Client: The target is the Tox-REase-5 domain-containing protein from Pseudomonas.

Target sequence: MPQPLPLPGTKPEALPKADAPASTRDRTKEAERECKTQKKDCVKCPPEDGHLYIPVNGKGHSMSDLSSRYQNWVTNFLFPWEWLWSTTDWDGFVKSRCTLQEAKANYKFMLILGFKHPKFAKSLEKDLIVKAFTQAGKAKPSPPVRLEWHFLQREVYEYCSERYEEGGLTNLTAYWNPMPGTKDHEEYEEVRREEQKALDEYKKQYLDIIA

Starting minibinder: GSEVHIFIVKLFRALIEKYGKEGARILRSIASHLTDEQLDAVADAVDDEGGEVSDEEVRRMSFSQVRRRLRRLEREATPKEAETIRAIIARLPP

Predicted structure:
Amino acid sequence: MPQPLPLPGTKPEALPKADAPASTRDRTKEAERECKTQKKDCVKCPPEDGHLYIPVNGKGHSMSDLSSRYQNWVTNFLFPWEWLWSTTDWDGFVKSRCTLQEAKANYKFMLILGFKHPKFAKSLEKDLIVKAFTQAGKAKPSPPVRLEWHFLQREVYEYCSERYEEGGLTNLTAYWNPMPGTKDHEEYEEVRREEQKALDEYKKQYLDIIA
Amino acid sequence: GSEVHIFIVKLFRALIEKYGKEGARILRSIASHLTDEQLDAVADAVDDEGGEVSDEEVRRMSFSQVRRRLRRLEREATPKEAETIRAIIARLPP
């Protein structure tokens, strides 16, 4: 039997695109109403004390078109808006589930080059491993704070998730989360079709045995 | 001078984004023909967000257009940069 691939990560809640300050404020108010409507003891979520912020002196981080589109898609924030909390610019924040977010789109080329050249391996380590450990140390208290890292590219996801598990990052969840309209999403759809085909064959064989 | 290396980084990203597995094969071929010094220089440009052309513009280029751009950059390049450009051009598909 072919080894099943990891399931794709959970996408953030899909919302219509809007001006990030307005749409983010609306989601925050909805979460507060839900907590109070349920009449539960509302658990403190320190990141909600943060705020929308355009980093780099109001200009935004410079990034590739793919990276900015992926960050927008993952977080539902409009580039260049991010979430400033604990002296850190987080790519996104979802108040309703107390979750800080990071989106990583186009690191596969560095993974490929890193096998041959230490400088690429060092850059990959800095941006994907050291940064994740640093963020996980800041994304506290956990619970209730959670940290999600979303990877467009499967191989980067696999490389990183192994290292996060080895490092014991229990408050960080990594996802292979391929955005529609990319080669990575085409790969995901192919994988899903092959998995469904294998499952259908298994079910057919099992039913033949029982009958 | 770093315009050359900025473009090369964007090209490497675009190869993967645009061509998937085939792009990865091209990138591996290029990397196997670059020296450690040449790869150092490209690595130093990874975090440089400037350049005359955007990642989107590079992604839209055909290999013919990539070659044409690289030859233009070669004319203004240092001798070391020109060597890197020539190695890349030799490994691009037609």
């Amino acid at each position: 039997m072919p080894q099943p691939l990891p399931l794709p990560g959970t996408k953030p809640e899909a919302l219509p695109k809007a001006d990030a300050p307005a749409s983010t404020r609306d989601r925050t108010k909805e979460a507060e109403r839900e907590c109070k409507t349920q009449k539960k003891d509302c658990v403190k979520c320190p990141p909600e004390d943060g705020h929308l912020y355009i980093p780099v002196n109001g200009k935004g981080h410079s990034m590739s078109d793919l990276s900015s589109r992926y960050q927008n898609w993952v977080t539902n924030f409009l580039f260049p808006w991010e979430w400033l909390w604990s002296t850190t610019d987080w790519d996104g924040f979802v108040k309703s589930r107390c979750t800080l977010q990071e989106a990583k789109a186009n690191y596969k080329f560095m993974l490929i080059l890193g096998f041959k050249h230490p400088k690429f391996a060092k850059s990959l380590e800095k941006d994907l491993i050291v940064k994740a450990f640093t963020q996980a140390g800041k994304a506290k208290p956990s619970p209730p704070v959670r940290l999600e890292w979303h990877f467009l590219q499967r191989e980067v996801y696999e490389y990183c998730s192994e290292r996060y598990e080895e490092g014991g990052l229990t408050n960080l969840t990594a996802y292979w989360n391929p955005m529609p309209g990319t080669k990575d999403h085409e790969e995901y759809e192919e994988v899903r079709r092959e998995e469904q085909k294998a499952l259908d064959e298994y079910k057919k064989q099992y039913l033949d045995i029982i009958a | 001078g770093s315009e050359v290396h900025i473009f090369i980084v964007k090209l490497f990203r675009a190869l993967i984004e645009k061509y998937g597995k085939e792009g990865a094969r091209i990138l591996r071929s290029i990397a196997s023909h670059l020296t450690d010094e040449q790869l150092d220089a490209v690595a130093d440009a990874v975090d440089d967000e400037g350049g005359e052309v955007s990642d989107e513009e590079v992604r839209r280029m055909s290999f013919s257009q990539v070659r044409r751009r690289l030859r233009r950059l070669e004319r203004e390049a240092t001798p070391k940069e020109a060597e890197t450009i020539r190695a890349i051009i030799a490994r691009l598909p037609p």

Consultant: Every structure and binding outcome here is a prediction from a modeled interface, not a measurement.

Client: What do the binder edits A24W and V42M do in the first round?

Consultant: Predicted binding is far weaker. In the starting binder, Ala24 in helix 2 grazes target Ile112, and Val42 in helix 3 grazes target Phe120. With both enlarged, the binder cannot be placed reliably. There may be too little room, though neither edit can be blamed alone. The starting design remains the template, the best design so far.

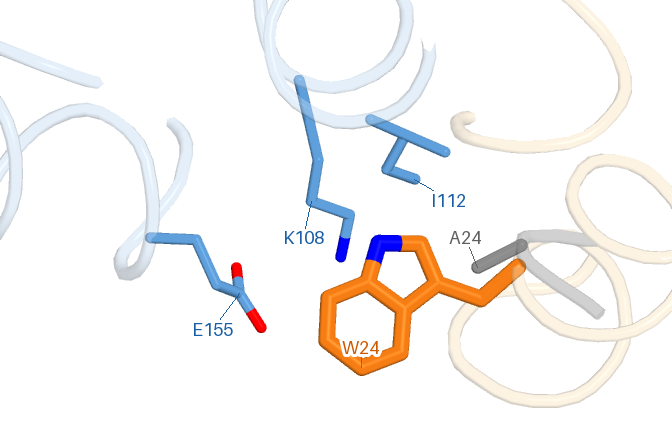
A24W is shown near target Lys108, Ile112 and Glu155, with the old side chain gray, the new one orange and target residues blue. Only one of the repeated predictions is pictured each time, with dashes for its possible hydrogen bonds; the text goes by what most predictions agree on, which may be fewer bonds.

Client: What about S54T?

Consultant: It is predicted to be neutral. This binder loop position has no lasting contact with the target as either serine or threonine, and the edit keeps the hydroxyl while adding only a methyl group. The template stays.

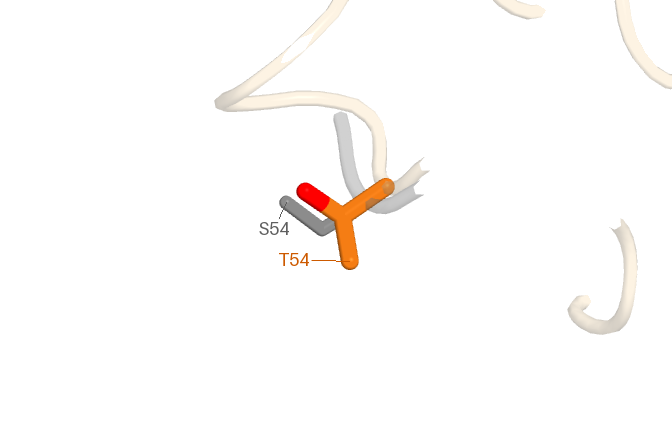
S54T is shown, with no target residue close enough to draw.

Client: How do L27Y and A31Q fare?

Consultant: The pair is predicted to be strongly deleterious and is dropped. In binder helix 2, Leu27 nestles against target Phe109, Ile112 and Leu113, while Ala31 skims target Leu113 and Lys116. The variant has no dependable bound arrangement. Larger side chains with polar tips plausibly fit this hydrophobic patch poorly.

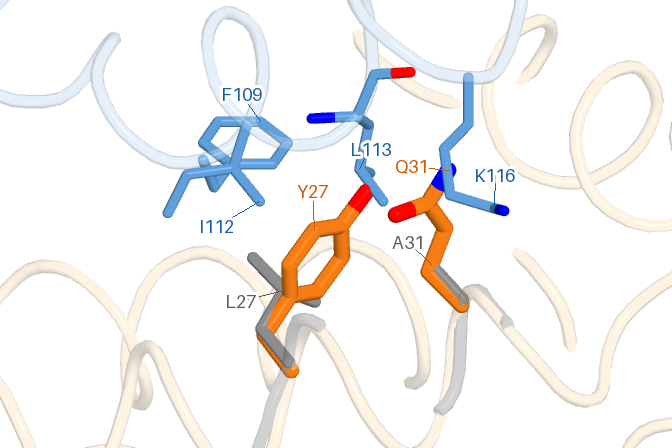
L27Y and A31Q are laid onto the earlier design's pose, beside target Phe109, Ile112, Leu113 and Lys116.

Client: And L39Y, in helix 3?

Consultant: Predicted affinity is lower, so leucine stays. Binder Leu39 rests against target His117 and Phe120. Tyrosine keeps both and reaches target Leu113, and binder Asp36 gains a backbone hydrogen bond with target His117. These added contacts do not explain the decline.

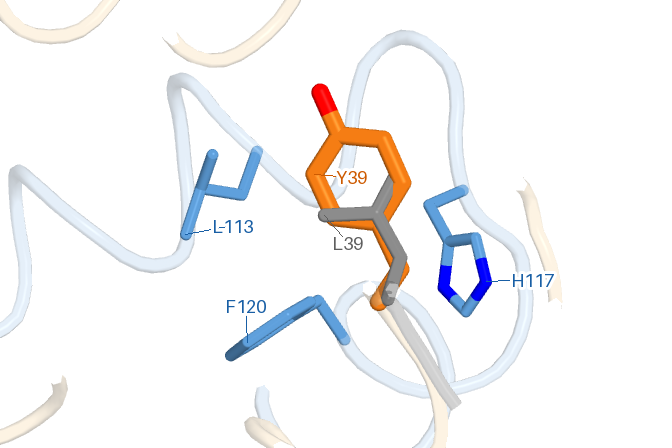
L39Y is shown with target Leu113, His117 and Phe120.

Client: What happens when G1Q accompanies S54T?

Consultant: Predicted binding is improved, and both edits enter the template. Neither binder loop position engages the target steadily, before or after, so the contacts offer no reason. Since S54T alone is neutral, the gain presumably comes from Gln1 or from the combination.

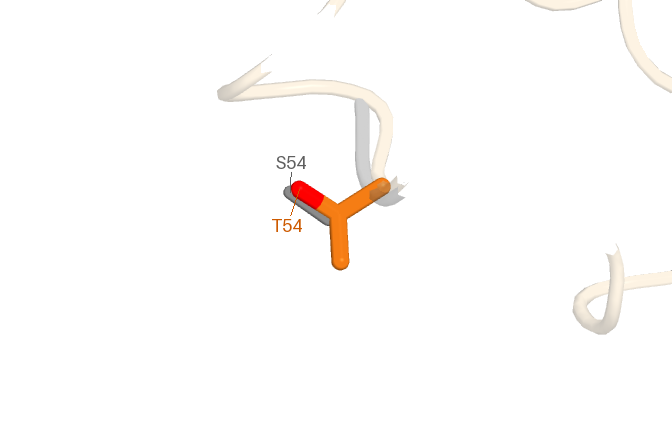
S54T appears without target residues, as none lies close enough.

Client: From that template, what do Q1M and Q65E give?

Consultant: The variant is inferior by the score, so both glutamines stay. The binder's first residue becomes hydrophobic and its helix 5 gains a negative charge, but neither site holds a target contact in either form. The cause is unclear.

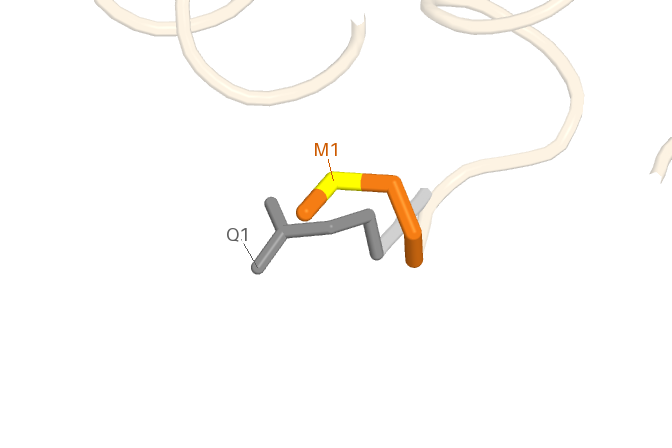
Q1M is shown, with no target residue within drawing range.

Client: How about A24L with L27F?

Consultant: Predicted affinity is far lower, and the template stands. Binder Leu24 only brushes target Ile112, as alanine does, and Phe27 meets the same target residues as leucine: Phe109, Ile112 and Leu113. Elsewhere, binder Glu17 loses its salt bridge to target Arg69, and binder Asp36 loses contact with target His117. The extra bulk on helix 2 may shift how the binder sits.

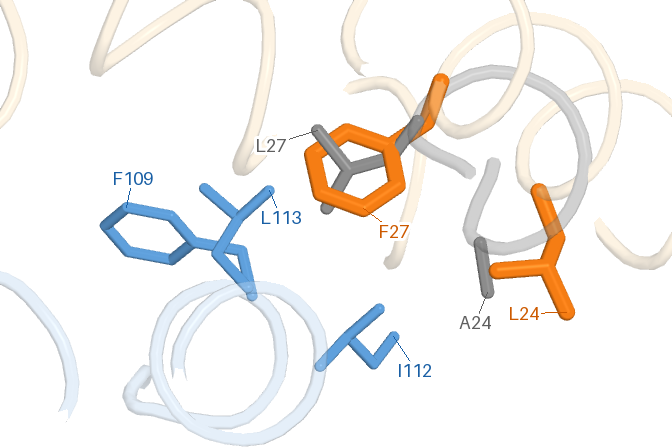
L27F and A24L are shown with target Phe109, Ile112 and Leu113.

Client: What does E56N do in helix 4?

Consultant: Predicted binding is essentially unchanged, and the edit is not kept. Binder Glu56 lies near target Asp65, another negative charge, whereas Asn56 has no steady partner. Binder Asp40 gains a salt bridge to target Lys119, and binder Asp47 moves clear of target Asp127. However, binder Asp36 and Glu49 lose touch with target His117 and Ser62, respectively, so better electrostatics may be offset by lost packing.

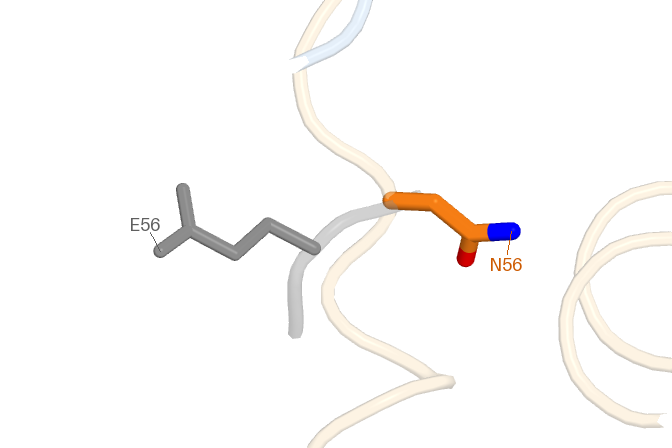
E56N is shown with the old binder laid onto the new pose and no target residue close enough to draw.

Client: And V42F?

Consultant: It is predicted to be strongly deleterious, so valine stays. In this template, binder Val42 lies against target Phe120, and phenylalanine does too. Binder Asp36 and Asp40 even gain interactions with target His117, and Asp40 a salt bridge to target Lys119, so the contacts do not account for the loss. Crowding is one possibility, consistent with the round containing V42M.

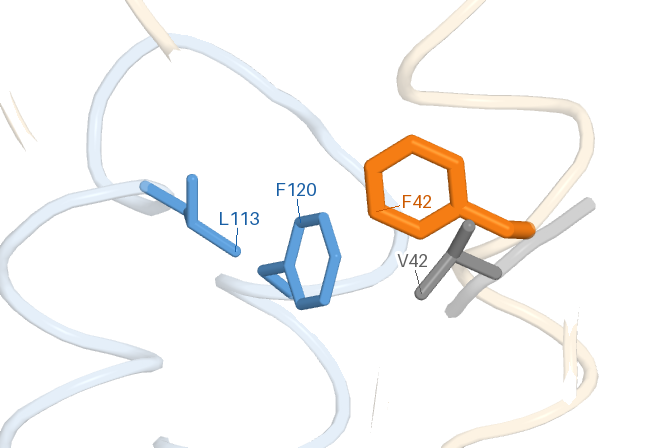
V42F is shown with target Leu113 and Phe120.

Client: What comes of R13T with A43M?

Consultant: Predicted binding is greatly reduced, and neither is kept. Binder Arg13 in helix 1 lies along target Asn106 and Phe109, while binder Ala43 in helix 3 fits against target Lys119 and Phe120. No trustworthy complex emerges for the variant. Threonine may lack the reach, or methionine may overfill a close fit.

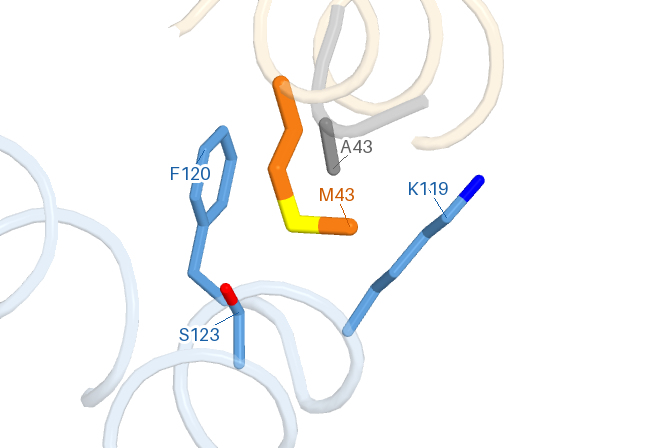
A43M is shown with target Lys119, Phe120 and Ser123.

Client: What about L27I, D40E and A43G together?

Consultant: That variant is far inferior by the score and is set aside. Binder Ile27 retains target Leu113 but loses Phe109 and Ile112. Binder Glu40 meets target Lys119 as aspartate does, while binder Gly43 only skims target Lys119 and Phe120. Binder Asp36 and Glu49 also lose contacts. Leucine's branching and alanine's methyl group may both matter, but this round cannot separate them.

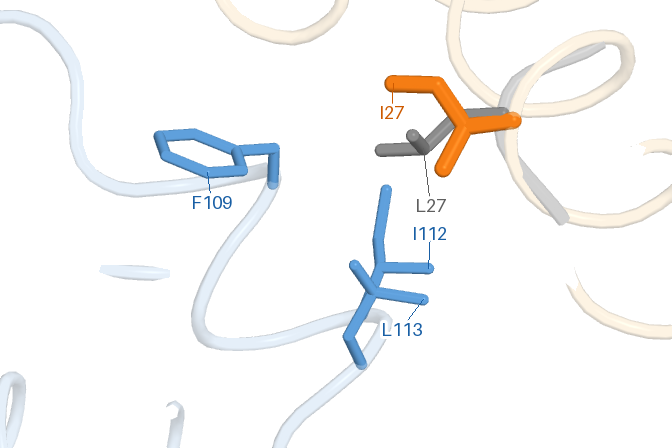
L27I is shown with target Phe109, Ile112 and Leu113.

Client: How does A41P fare?

Consultant: It is predicted to be beneficial and joins the template. Position 41 in binder helix 3 has no steady target contact as either residue, but binder Val46 switches from target Phe120 to Phe109. Proline restricts the backbone and often bends a helix, so it may adjust how this one meets the target.

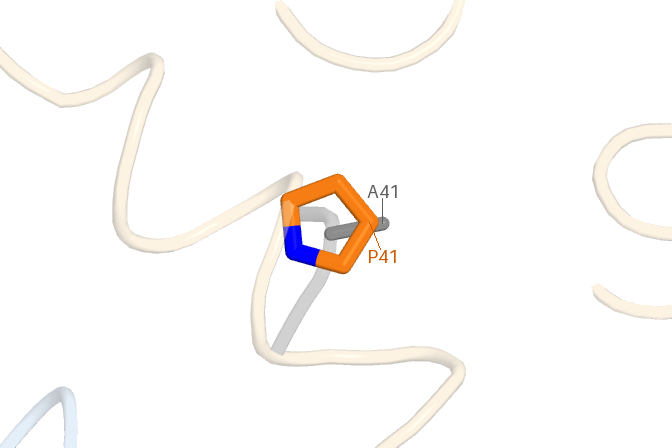
A41P is shown, with no target residue near enough to include.

Client: And E57Q with A87R?

Consultant: Predicted binding is about unchanged, so the template stays. These binder sites, in helices 4 and 6, have no lasting target contact before or after, which may be why the shift toward positive charge matters little.

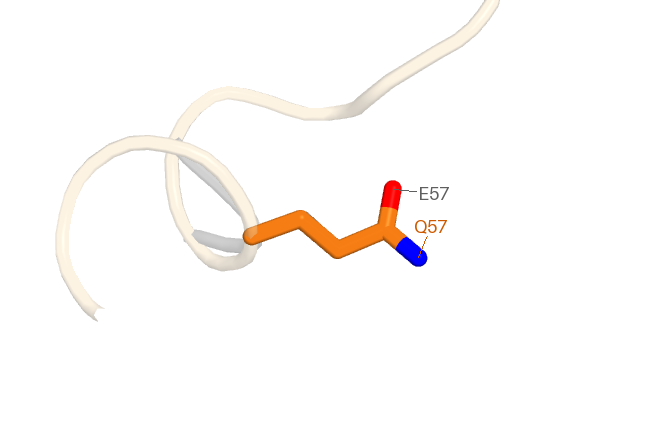
E57Q is shown, with no target residue close enough to draw.

Client: What do E49F, E57Q and V66L do?

Consultant: Predicted binding is stronger, and all three enter the template. In a binder loop, Glu49 touches target Ser62 and Met63, and Phe49 extends this to Ser64. Binder positions 57 and 66 stay off the interface. Binder Glu17 trades its salt bridge with target Arg69 for a hydrogen bond to target Asn106. Binder Ala31 settles against target Leu113, and binder Val46 regains target Phe120 as binder Leu39 loses it. An aromatic ring covering the target loop is a plausible contributor, but no variant isolates it.

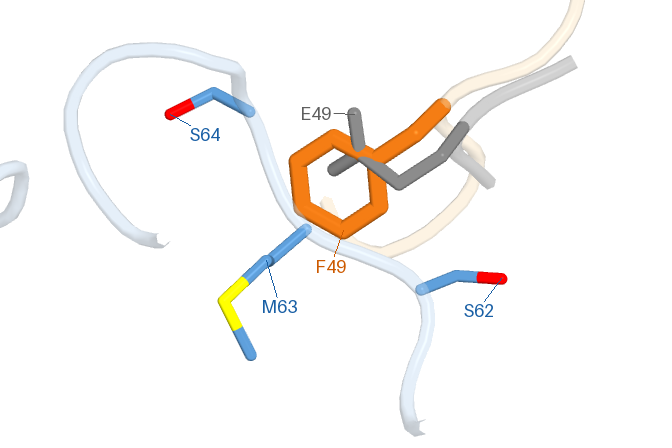
E49F is shown with target Ser62, Met63 and Ser64.

Client: How about A24K, D47S and E56S?

Consultant: Predicted affinity is far lower, and none is carried forward. Binder Lys24 presses on target Ile112, which alanine only grazes. The serines remove negative charges near target Asp127 and Asp65, but the backbone hydrogen bond from binder position 56 to Asp65 also goes. Binder Arg28 and Ala31 lose their hold on target Ile112 and Leu113, respectively, suggesting that helix 2 is displaced.

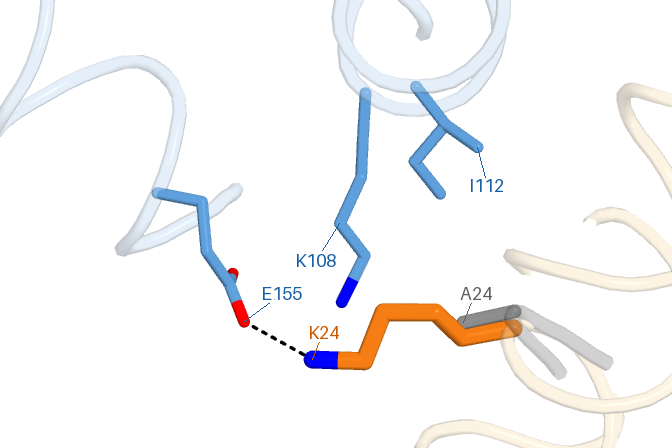
A24K is shown with target Lys108, Ile112 and Glu155.

Client: What does L27A do alone?

Consultant: Predicted binding is far weaker, so leucine stays. Binder Leu27 spans target Phe109, Ile112 and Leu113, whereas alanine scarcely reaches Leu113. Binder Ala31 and Asp36 also lose hydrogen bonds to target His117, and new contacts from binder Ile16, Leu39 and Asp40 do not compensate. The smaller side chain probably leaves a hydrophobic gap.

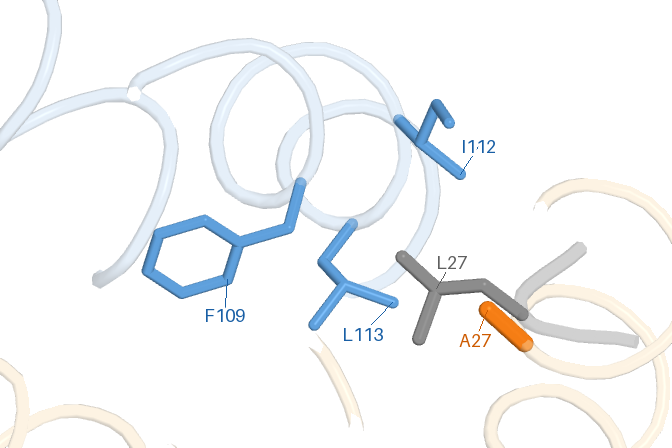
L27A is shown with target Phe109, Ile112 and Leu113.

Client: And L34R, A43M and F49L?

Consultant: Together they are predicted to be strongly deleterious, and the template stands. Beforehand, binder loop residue Leu34 brushes target His117, binder Ala43 fits against target Lys119 and Phe120, and binder Phe49 covers target Ser62 through Ser64. Afterward, the binder has no reliable placement. Both rounds containing A43M end this way, which casts suspicion on methionine without isolating it.

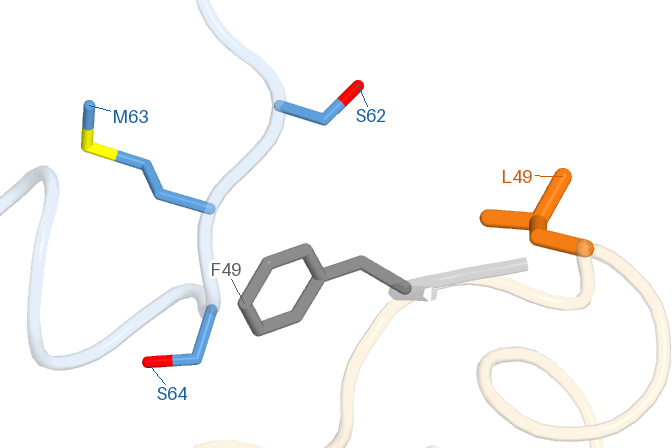
F49L is laid onto the earlier design's pose, beside target Ser62, Met63 and Ser64.

Client: Which design is best overall?

Consultant: The template carrying G1Q, A41P, E49F, S54T, E57Q and V66L. It is far superior to the start by the score, and its interface is modeled with confidence.

Final sequence: QSEVHIFIVKLFRALIEKYGKEGARILRSIASHLTDEQLDPVADAVDDFGGEVTDEQVRRMSFSQLRRRLRRLEREATPKEAETIRAIIARLPP

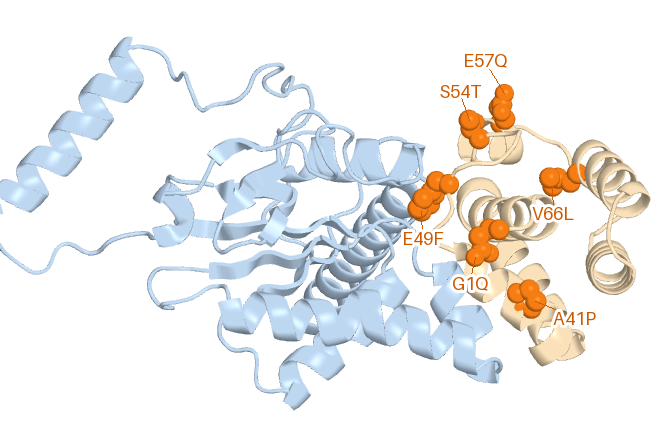
The whole final complex is shown with the target pale blue, the binder pale orange and side chains that differ from the start as orange spheres.

Client: What does this target want from a binder?

Consultant: The predictions favor closely fitted hydrophobic side chains against target Phe109, Ile112, Leu113 and Phe120. Binder Leu27 is the clearest case, supported by Val9, Phe12, Arg13 and Ile16 in helix 1 and Leu39, Val42, Ala43 and Val46 in helix 3. Around that core, the favored binder has Phe49 on the target's Ser62 to Ser64 loop, hydrogen bonds to target Asn106 and His117, and salt bridges from binder Asp44 and Arg59 to target Lys119 and Asp65, respectively. Binder Pro41 seems to help indirectly.

The predictions disfavor replacing binder Leu27 or placing aromatic rings at binder positions 39 and 42. They also favor keeping alanine at 24 and 43, though that evidence comes only from combined edits. Variants that remove like-charge pairs bring no predicted gain, so preserving the fit of the core appears to matter more.